# Reading a minibinder interface on HypA, swap by swap

The surface this binder covers combines exposed methionines and a tyrosine with a short stretch of proline, cysteine and histidines, and has a lysine at one edge. It belongs to the bacterial hydrogenase maturation nickel metallochaperone HypA.

Target sequence: MHQGCSGTFENGKQVVNKLRNMGYSAMPMSMPMVIHCSNCEESFSMETYEAKCPNCDMTYGVTPCHSHDPESVQAAGINY

Starting 72-residue minibinder: SLEDYKEMLRDFIRPFRRMRRKGDMRIVRILYLTARIVAANMNPGNDPDMIRMKRRFEGLIREMRRVLEANS

Predicted structure:
Amino acid sequence: MHQGCSGTFENGKQVVNKLRNMGYSAMPMSMPMVIHCSNCEESFSMETYEAKCPNCDMTYGVTPCHSHDPESVQAAGINY
Amino acid sequence: SLEDYKEMLRDFIRPFRRMRRKGDMRIVRILYLTARIVAANMNPGNDPDMIRMKRRFEGLIREMRRVLEANS
């Protein structure tokens, strides 16, 4: 599946907006994941359904139903 | 919204059934614990569609628990 236009982060923004609207953004995940940041190549532990890479401030989100799958984590944009 | 929860329910059921067939009880446990988080966060009030949706989540959670217990 194509992930929108280059540099738009449209899918990730939709995910993060859904998490914020439903109240999940700051909610602790049942199982934290180690994420490889696609923007800066550093790894970080994702502890909540929305989280920022601590190195580059890229915002990431994953819905609860996909939170068992690291490949479902979506980038929404720096400081989104 | 109700549509978000309908989508979520479908997206829990599909991987649950797949992982149950594969015997991957670690992923089934993650789905179970996560579905409990989602159900606990639902506040339907007096909305009959949302009440019914929460009951569907609770039914799924019970099924997941039974699978985990049978494989413990």

All structures and outcomes here come from computation, and none has been measured in the lab.

The binder's first helix lies across target Lys18, Met22, Pro64, Cys65 and His66. Its second helix shares part of that surface and also covers target Tyr24, Met27, Ser30, Met31 and His68. Every swap is in the binder, made on the running best and compared with it.

## 1. What does D11T do in the first helix?

With D11T, predicted affinity falls sharply. Binder Asp11 rests against target Cys65 and His66, whereas the threonine variant has no reliable placement on HypA. Aspartate's charge or shape may matter here.

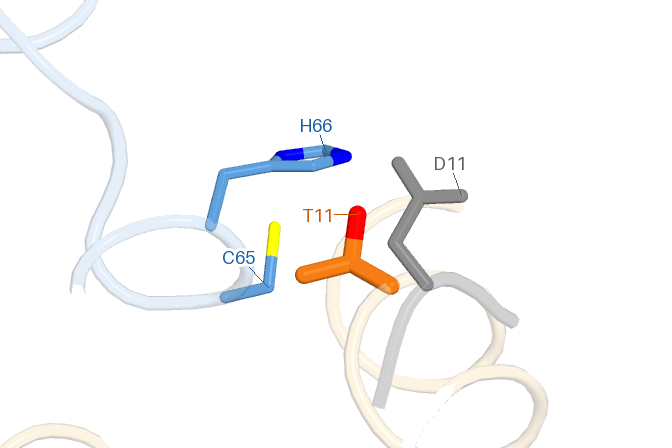
D11T overlaid on the earlier pose, with the old side chain gray, the new one orange, and target Cys65 and His66 blue. Only one of the repeated predictions is pictured each time, with dashes for its possible hydrogen bonds; only those that persist from model to model count as bonds in the text.

## 2. How does the second helix respond to I37P?

I37P raises predicted affinity and becomes the running best. Isoleucine lay against target Met27 and Ser30, while proline only grazes Met27. Binder Tyr5 gains contact with target Tyr24, and binder Asn41 loses its hydrogen bond to the target Met22 backbone. Proline constrains the main chain, so it may change how the helix sits.

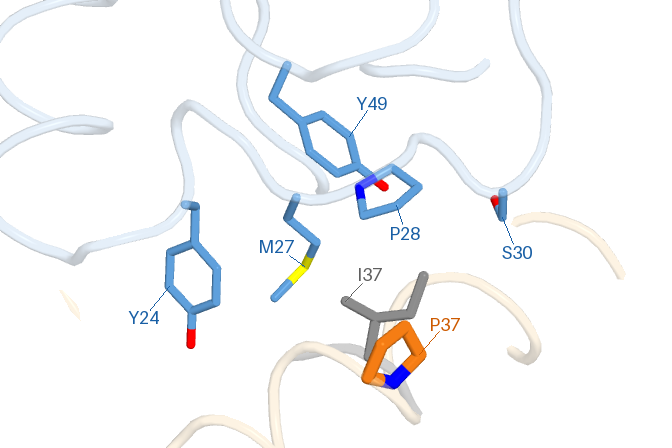
I37P beside target Tyr24, Met27 and Ser30.

## 3. What happens when V38E adds a charge?

Predicted affinity drops steeply with V38E. Binder Val38 nestles against target Tyr24 and Pro64, with a backbone hydrogen bond to Tyr24. The variant cannot be placed with confidence, plausibly because burying a carboxylate against those rings is costly.

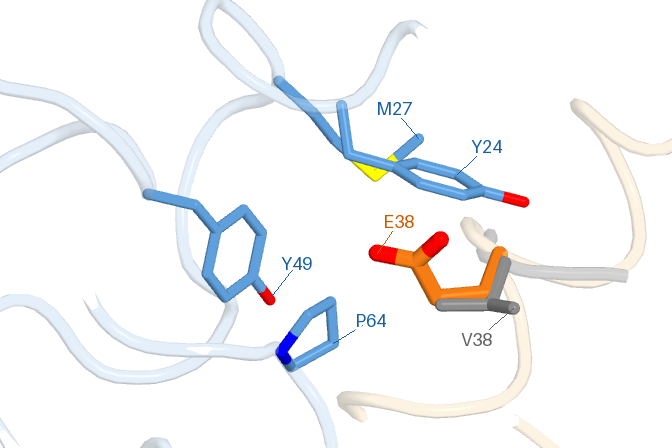
V38E overlaid on the earlier pose, near target Tyr24 and Pro64.

## 4. What does the ring of N41H change?

N41H lifts predicted affinity and joins I37P in the running best. Like asparagine, histidine touches target Tyr24 and Met27, but it also restores the hydrogen bond to the target Met22 backbone. Its ring seems to suit both packing and bonding.

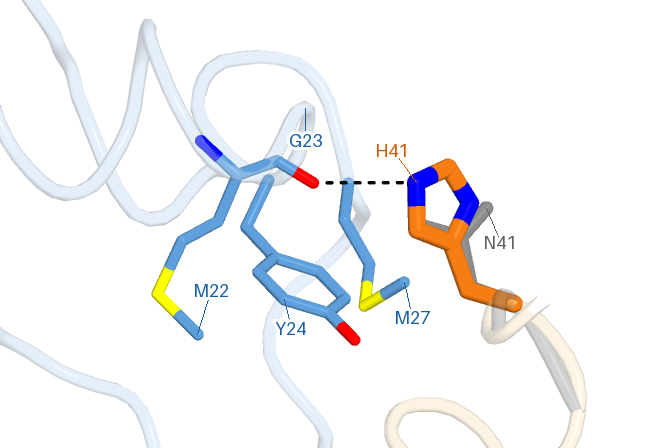
N41H with target Met22, Gly23, Tyr24 and Met27.

## 5. Does trimming a side chain with L33A matter?

L33A leaves predicted affinity about level and is not kept. Leucine and alanine both merely brush target Ser30, suggesting that this position contributes little.

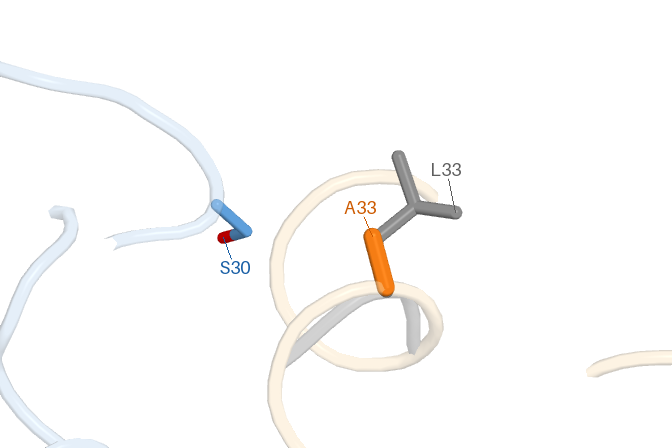
L33A next to target Ser30.

## 6. What do D4I, E7K and I27T do together?

D4I, E7K and I27T send predicted affinity far down, leaving no dependable binding pose. Previously, binder Asp4 touched target Met22, binder Glu7 formed a salt bridge with target Lys18, and binder Ile27 met target His68. Facing lysines could repel, but no single swap can be blamed.

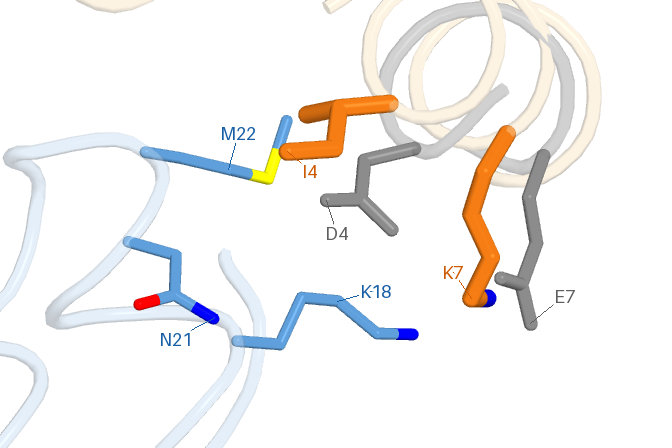
E7K and D4I overlaid on the earlier pose, near target Lys18 and Met22.

## 7. How does P37V compare with proline?

P37V brings a large fall in predicted affinity. Valine contacts target Met27, as proline now does, but target Tyr24 loses its packing with binder Tyr5 and its backbone hydrogen bond with binder Val38. Since isoleucine also trails proline, backbone geometry probably matters more here than hydrophobic bulk.

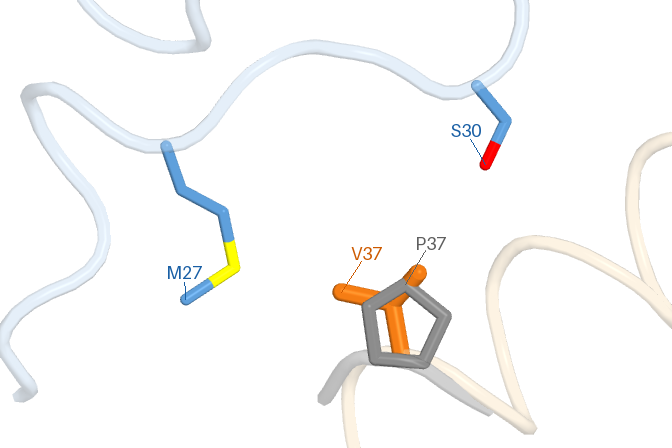
P37V beside target Met27 and Ser30.

## 8. What if D11K reverses a charge?

Predicted affinity plunges with D11K. Aspartate's fit against target Cys65 and His66 gives way to an uncertain pose. Both neutral threonine and positive lysine fare badly, which points to a preference for a short acid.

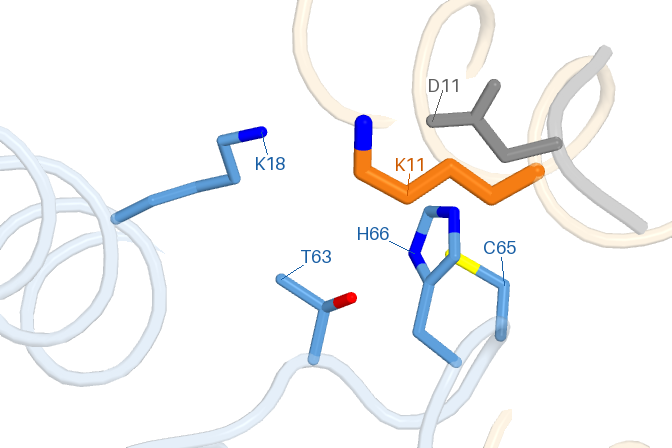
D11K overlaid on the earlier pose, near target Lys18, Cys65 and His66.

## 9. How do F12S, L31W and T34L fare?

Together, F12S, L31W and T34L lower predicted affinity greatly, and no convincing complex emerges. Binder Phe12 had covered target Pro64 and Cys65, binder Leu31 had skimmed target Cys65 and His68, and binder Thr34 had touched target Pro64 and hydrogen-bonded to target Ser30. Lost packing, crowding or the missing hydroxyl could each contribute.

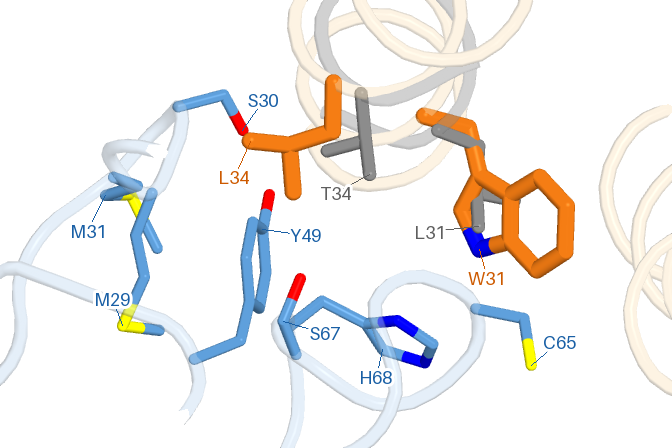
T34L and L31W overlaid on the earlier pose, near target Ser30, Cys65 and His68.

## 10. What does the nonpolar swap H41V do?

H41V cuts predicted affinity sharply. Valine still meets target Tyr24 and Met27, but its side chain cannot hydrogen-bond to the target Met22 backbone. A hydrogen bond between binder Tyr5 and target Tyr24 also disappears. Packing alone appears insufficient here.

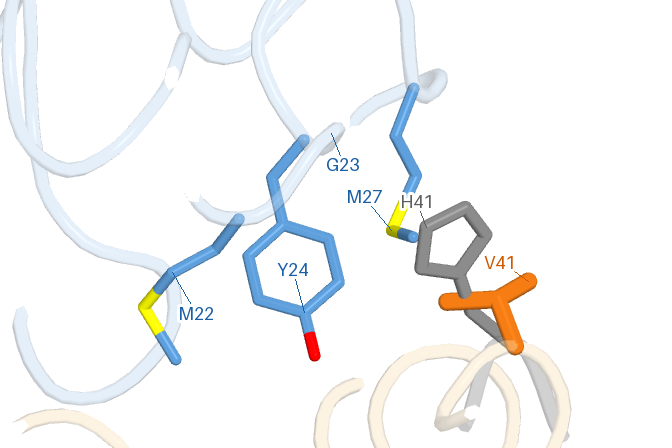
H41V with target Met22, Tyr24 and Met27.

## 11. What comes of Y5D?

Predicted affinity falls with Y5D. Tyrosine lies against target Met22 and Tyr24 and hydrogen-bonds to the latter, while aspartate hardly reaches Met22. Binder Val38 also loses its backbone bond to target Tyr24. A small acid seems a poor cover for this largely nonpolar patch.

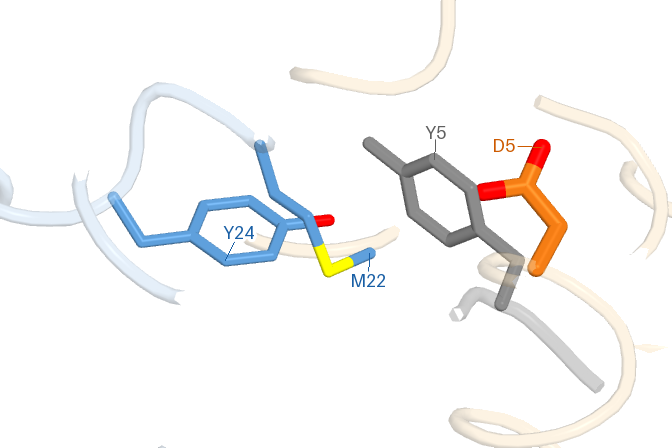
Y5D beside target Met22 and Tyr24.

## 12. What difference does the hydroxyl of F12Y make?

F12Y causes a steep fall in predicted affinity. The ring keeps target Cys65 but loses target Pro64, which binder Met8 also leaves. The hydrogen bonds from binder Thr34 to target Ser30 and binder His41 to target Met22 vanish too. Accommodating the hydroxyl may shift both helices.

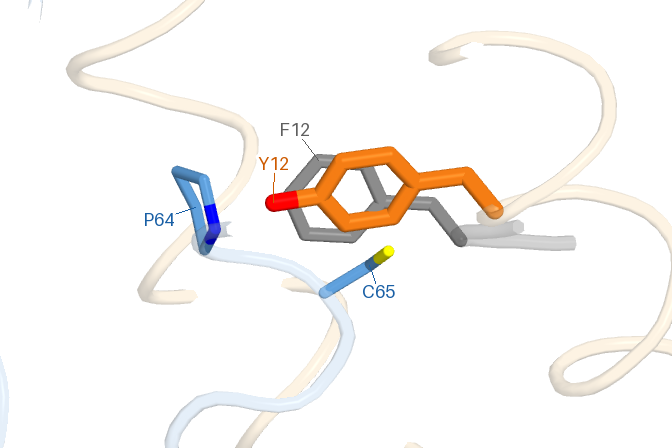
F12Y with target Pro64 and Cys65.

## 13. Where do D11P, I30M and L33A lead?

With D11P, I30M and L33A, predicted affinity falls far and the binder's position becomes uncertain. Binder Asp11 had met target Cys65 and His66, and binder Ile30 target Met31 and His68. L33A alone was neutral, and earlier swaps make D11P a suspect, though I30M may contribute.

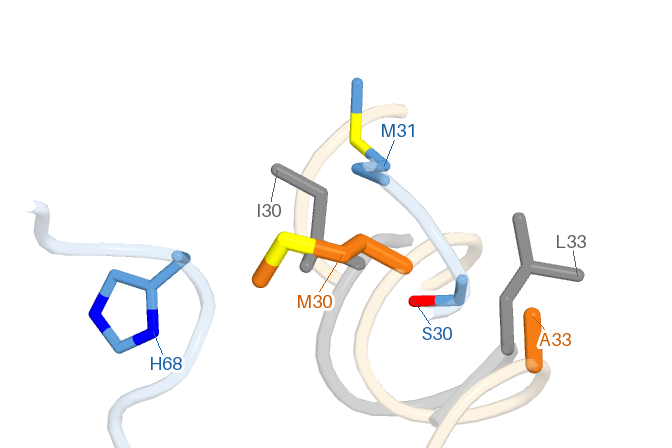
I30M and L33A near target Ser30, Met31 and His68.

## 14. What does E7R do at the edge?

E7R drives predicted affinity sharply down, with no trustworthy pose. Glutamate paired with target Lys18, and arginine puts a positive charge in its place. Repulsion is a likely explanation, consistent with the variant containing E7K.

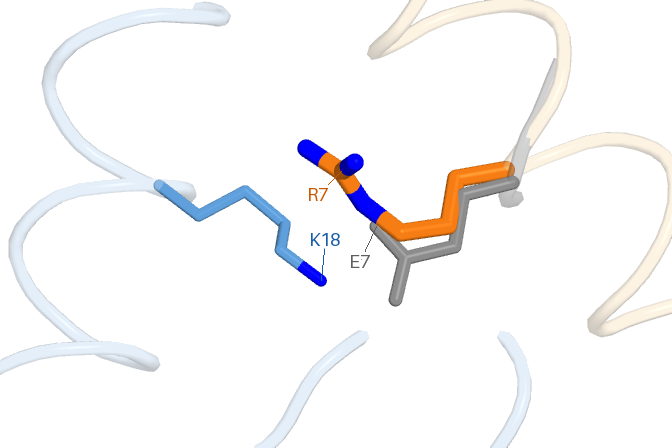
E7R overlaid on the earlier pose, beside target Lys18.

## 15. How do Y5M, V38L and M42Q combine?

Predicted affinity falls heavily under Y5M, V38L and M42Q. Binder Met5 only grazes target Met22 and gives up target Tyr24. Binder Leu38 adds target Met27, binder Leu31 settles against target Cys65, and binder Gln42, in a loop where methionine just brushed target Tyr24, hydrogen-bonds to that residue and the target Met22 backbone.

However, binder His41 loses its bond to that same backbone, and binder Asp11 leaves target His66. The losses apparently outweigh the gains, though the swaps' effects cannot be separated.

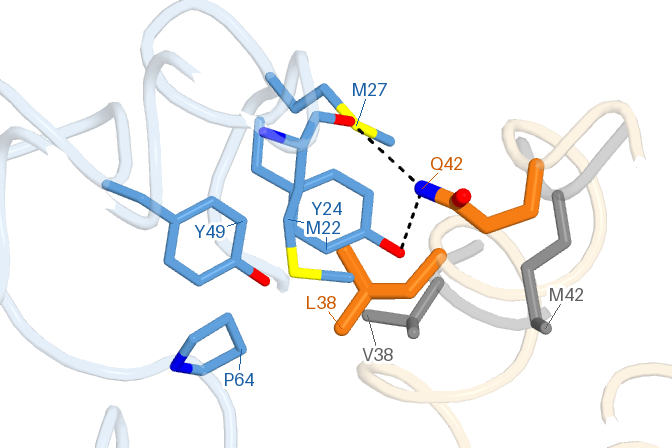
V38L and M42Q with target Met22, Tyr24, Met27 and Pro64.

## 16. What follows from K6Q, E7D and F57Y?

Predicted affinity rises with K6Q, E7D and F57Y, and all three enter the running best. Binder positions 6 and 57, in the first and third helices, have no stable target contact before or after. Binder Asp7 stays negative but loses the salt bridge to target Lys18. The contacts do not explain this gain.

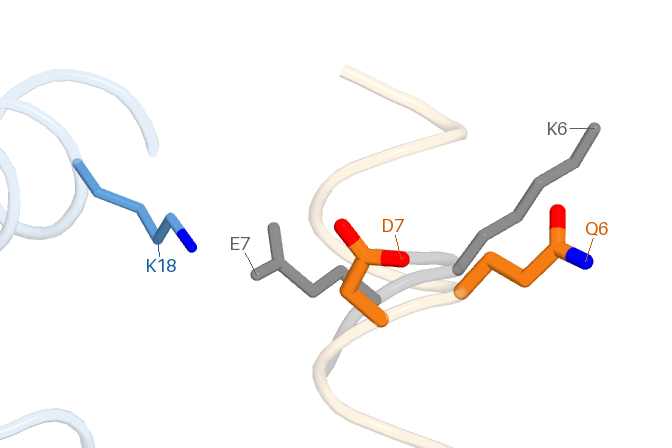
E7D and K6Q with target Lys18.

## 17. What is the effect of D11Y, P15L and T34L?

D11Y, P15L and T34L produce a large drop in predicted affinity and an unresolved pose. They replace the binder's aspartate at target Cys65 and His66, its proline at target His68, and its threonine bonded to target Ser30. Losing binder Asp11 could suffice, but this variant does not isolate it.

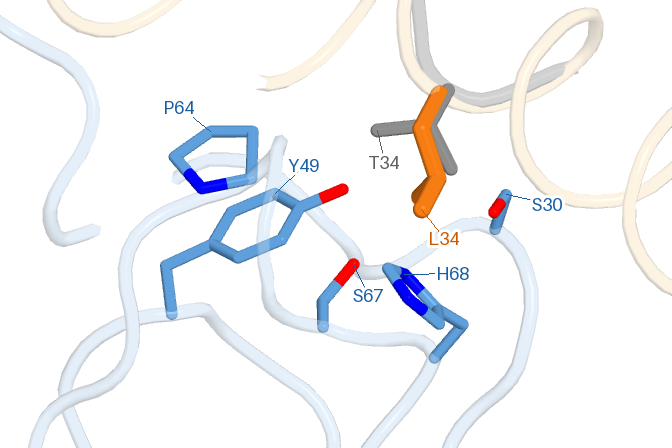
T34L overlaid on the earlier pose, near target Ser30 and Pro64.

## 18. How does the polar swap I27Q fare?

I27Q makes predicted affinity fall sharply. Isoleucine leans on target His68, whereas glutamine holds no lasting target contact. That histidine ring seems to favor a hydrophobic neighbor.

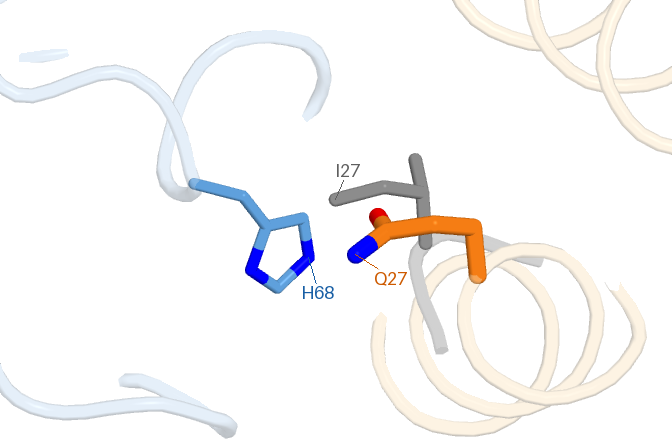
I27Q beside target His68.

## What HypA wants from a binder

The best design overall is variant 16, carrying K6Q, E7D, I37P, N41H and F57Y. Its predicted affinity is far above the start's, and its interface is modelled with confidence.

Final sequence: SLEDYQDMLRDFIRPFRRMRRKGDMRIVRILYLTARPVAAHMNPGNDPDMIRMKRRYEGLIREMRRVLEANS

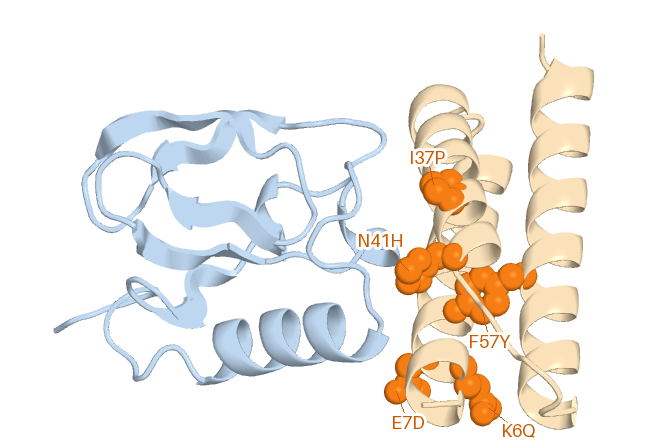
The final complex, with the target pale blue, the binder pale orange and side chains that differ from the start as orange spheres.

On the binder's first helix, the predictions favor aromatic Tyr5 against target Met22 and Tyr24, nonpolar Phe12 against target Pro64 and Cys65, and short, acidic Asp11 beside target Cys65 and His66. Binder position 7 does best with a negative charge, although a salt bridge appears optional.

On the second helix, they favor hydrophobic Ile27 at target His68, rigid Pro37 at target Met27, compact Val38 at target Tyr24 and Pro64, and His41, which finally hydrogen-bonds to the backbone of target Met22 and Gly23. Binder Met8, Pro15, Ile30 and Thr34 also make contact, but none was varied alone.

The predictions argue against positive charge at binder positions 7 and 11, acids at 5 and 38, added polarity at 12 and 27, and valine at 37 and 41.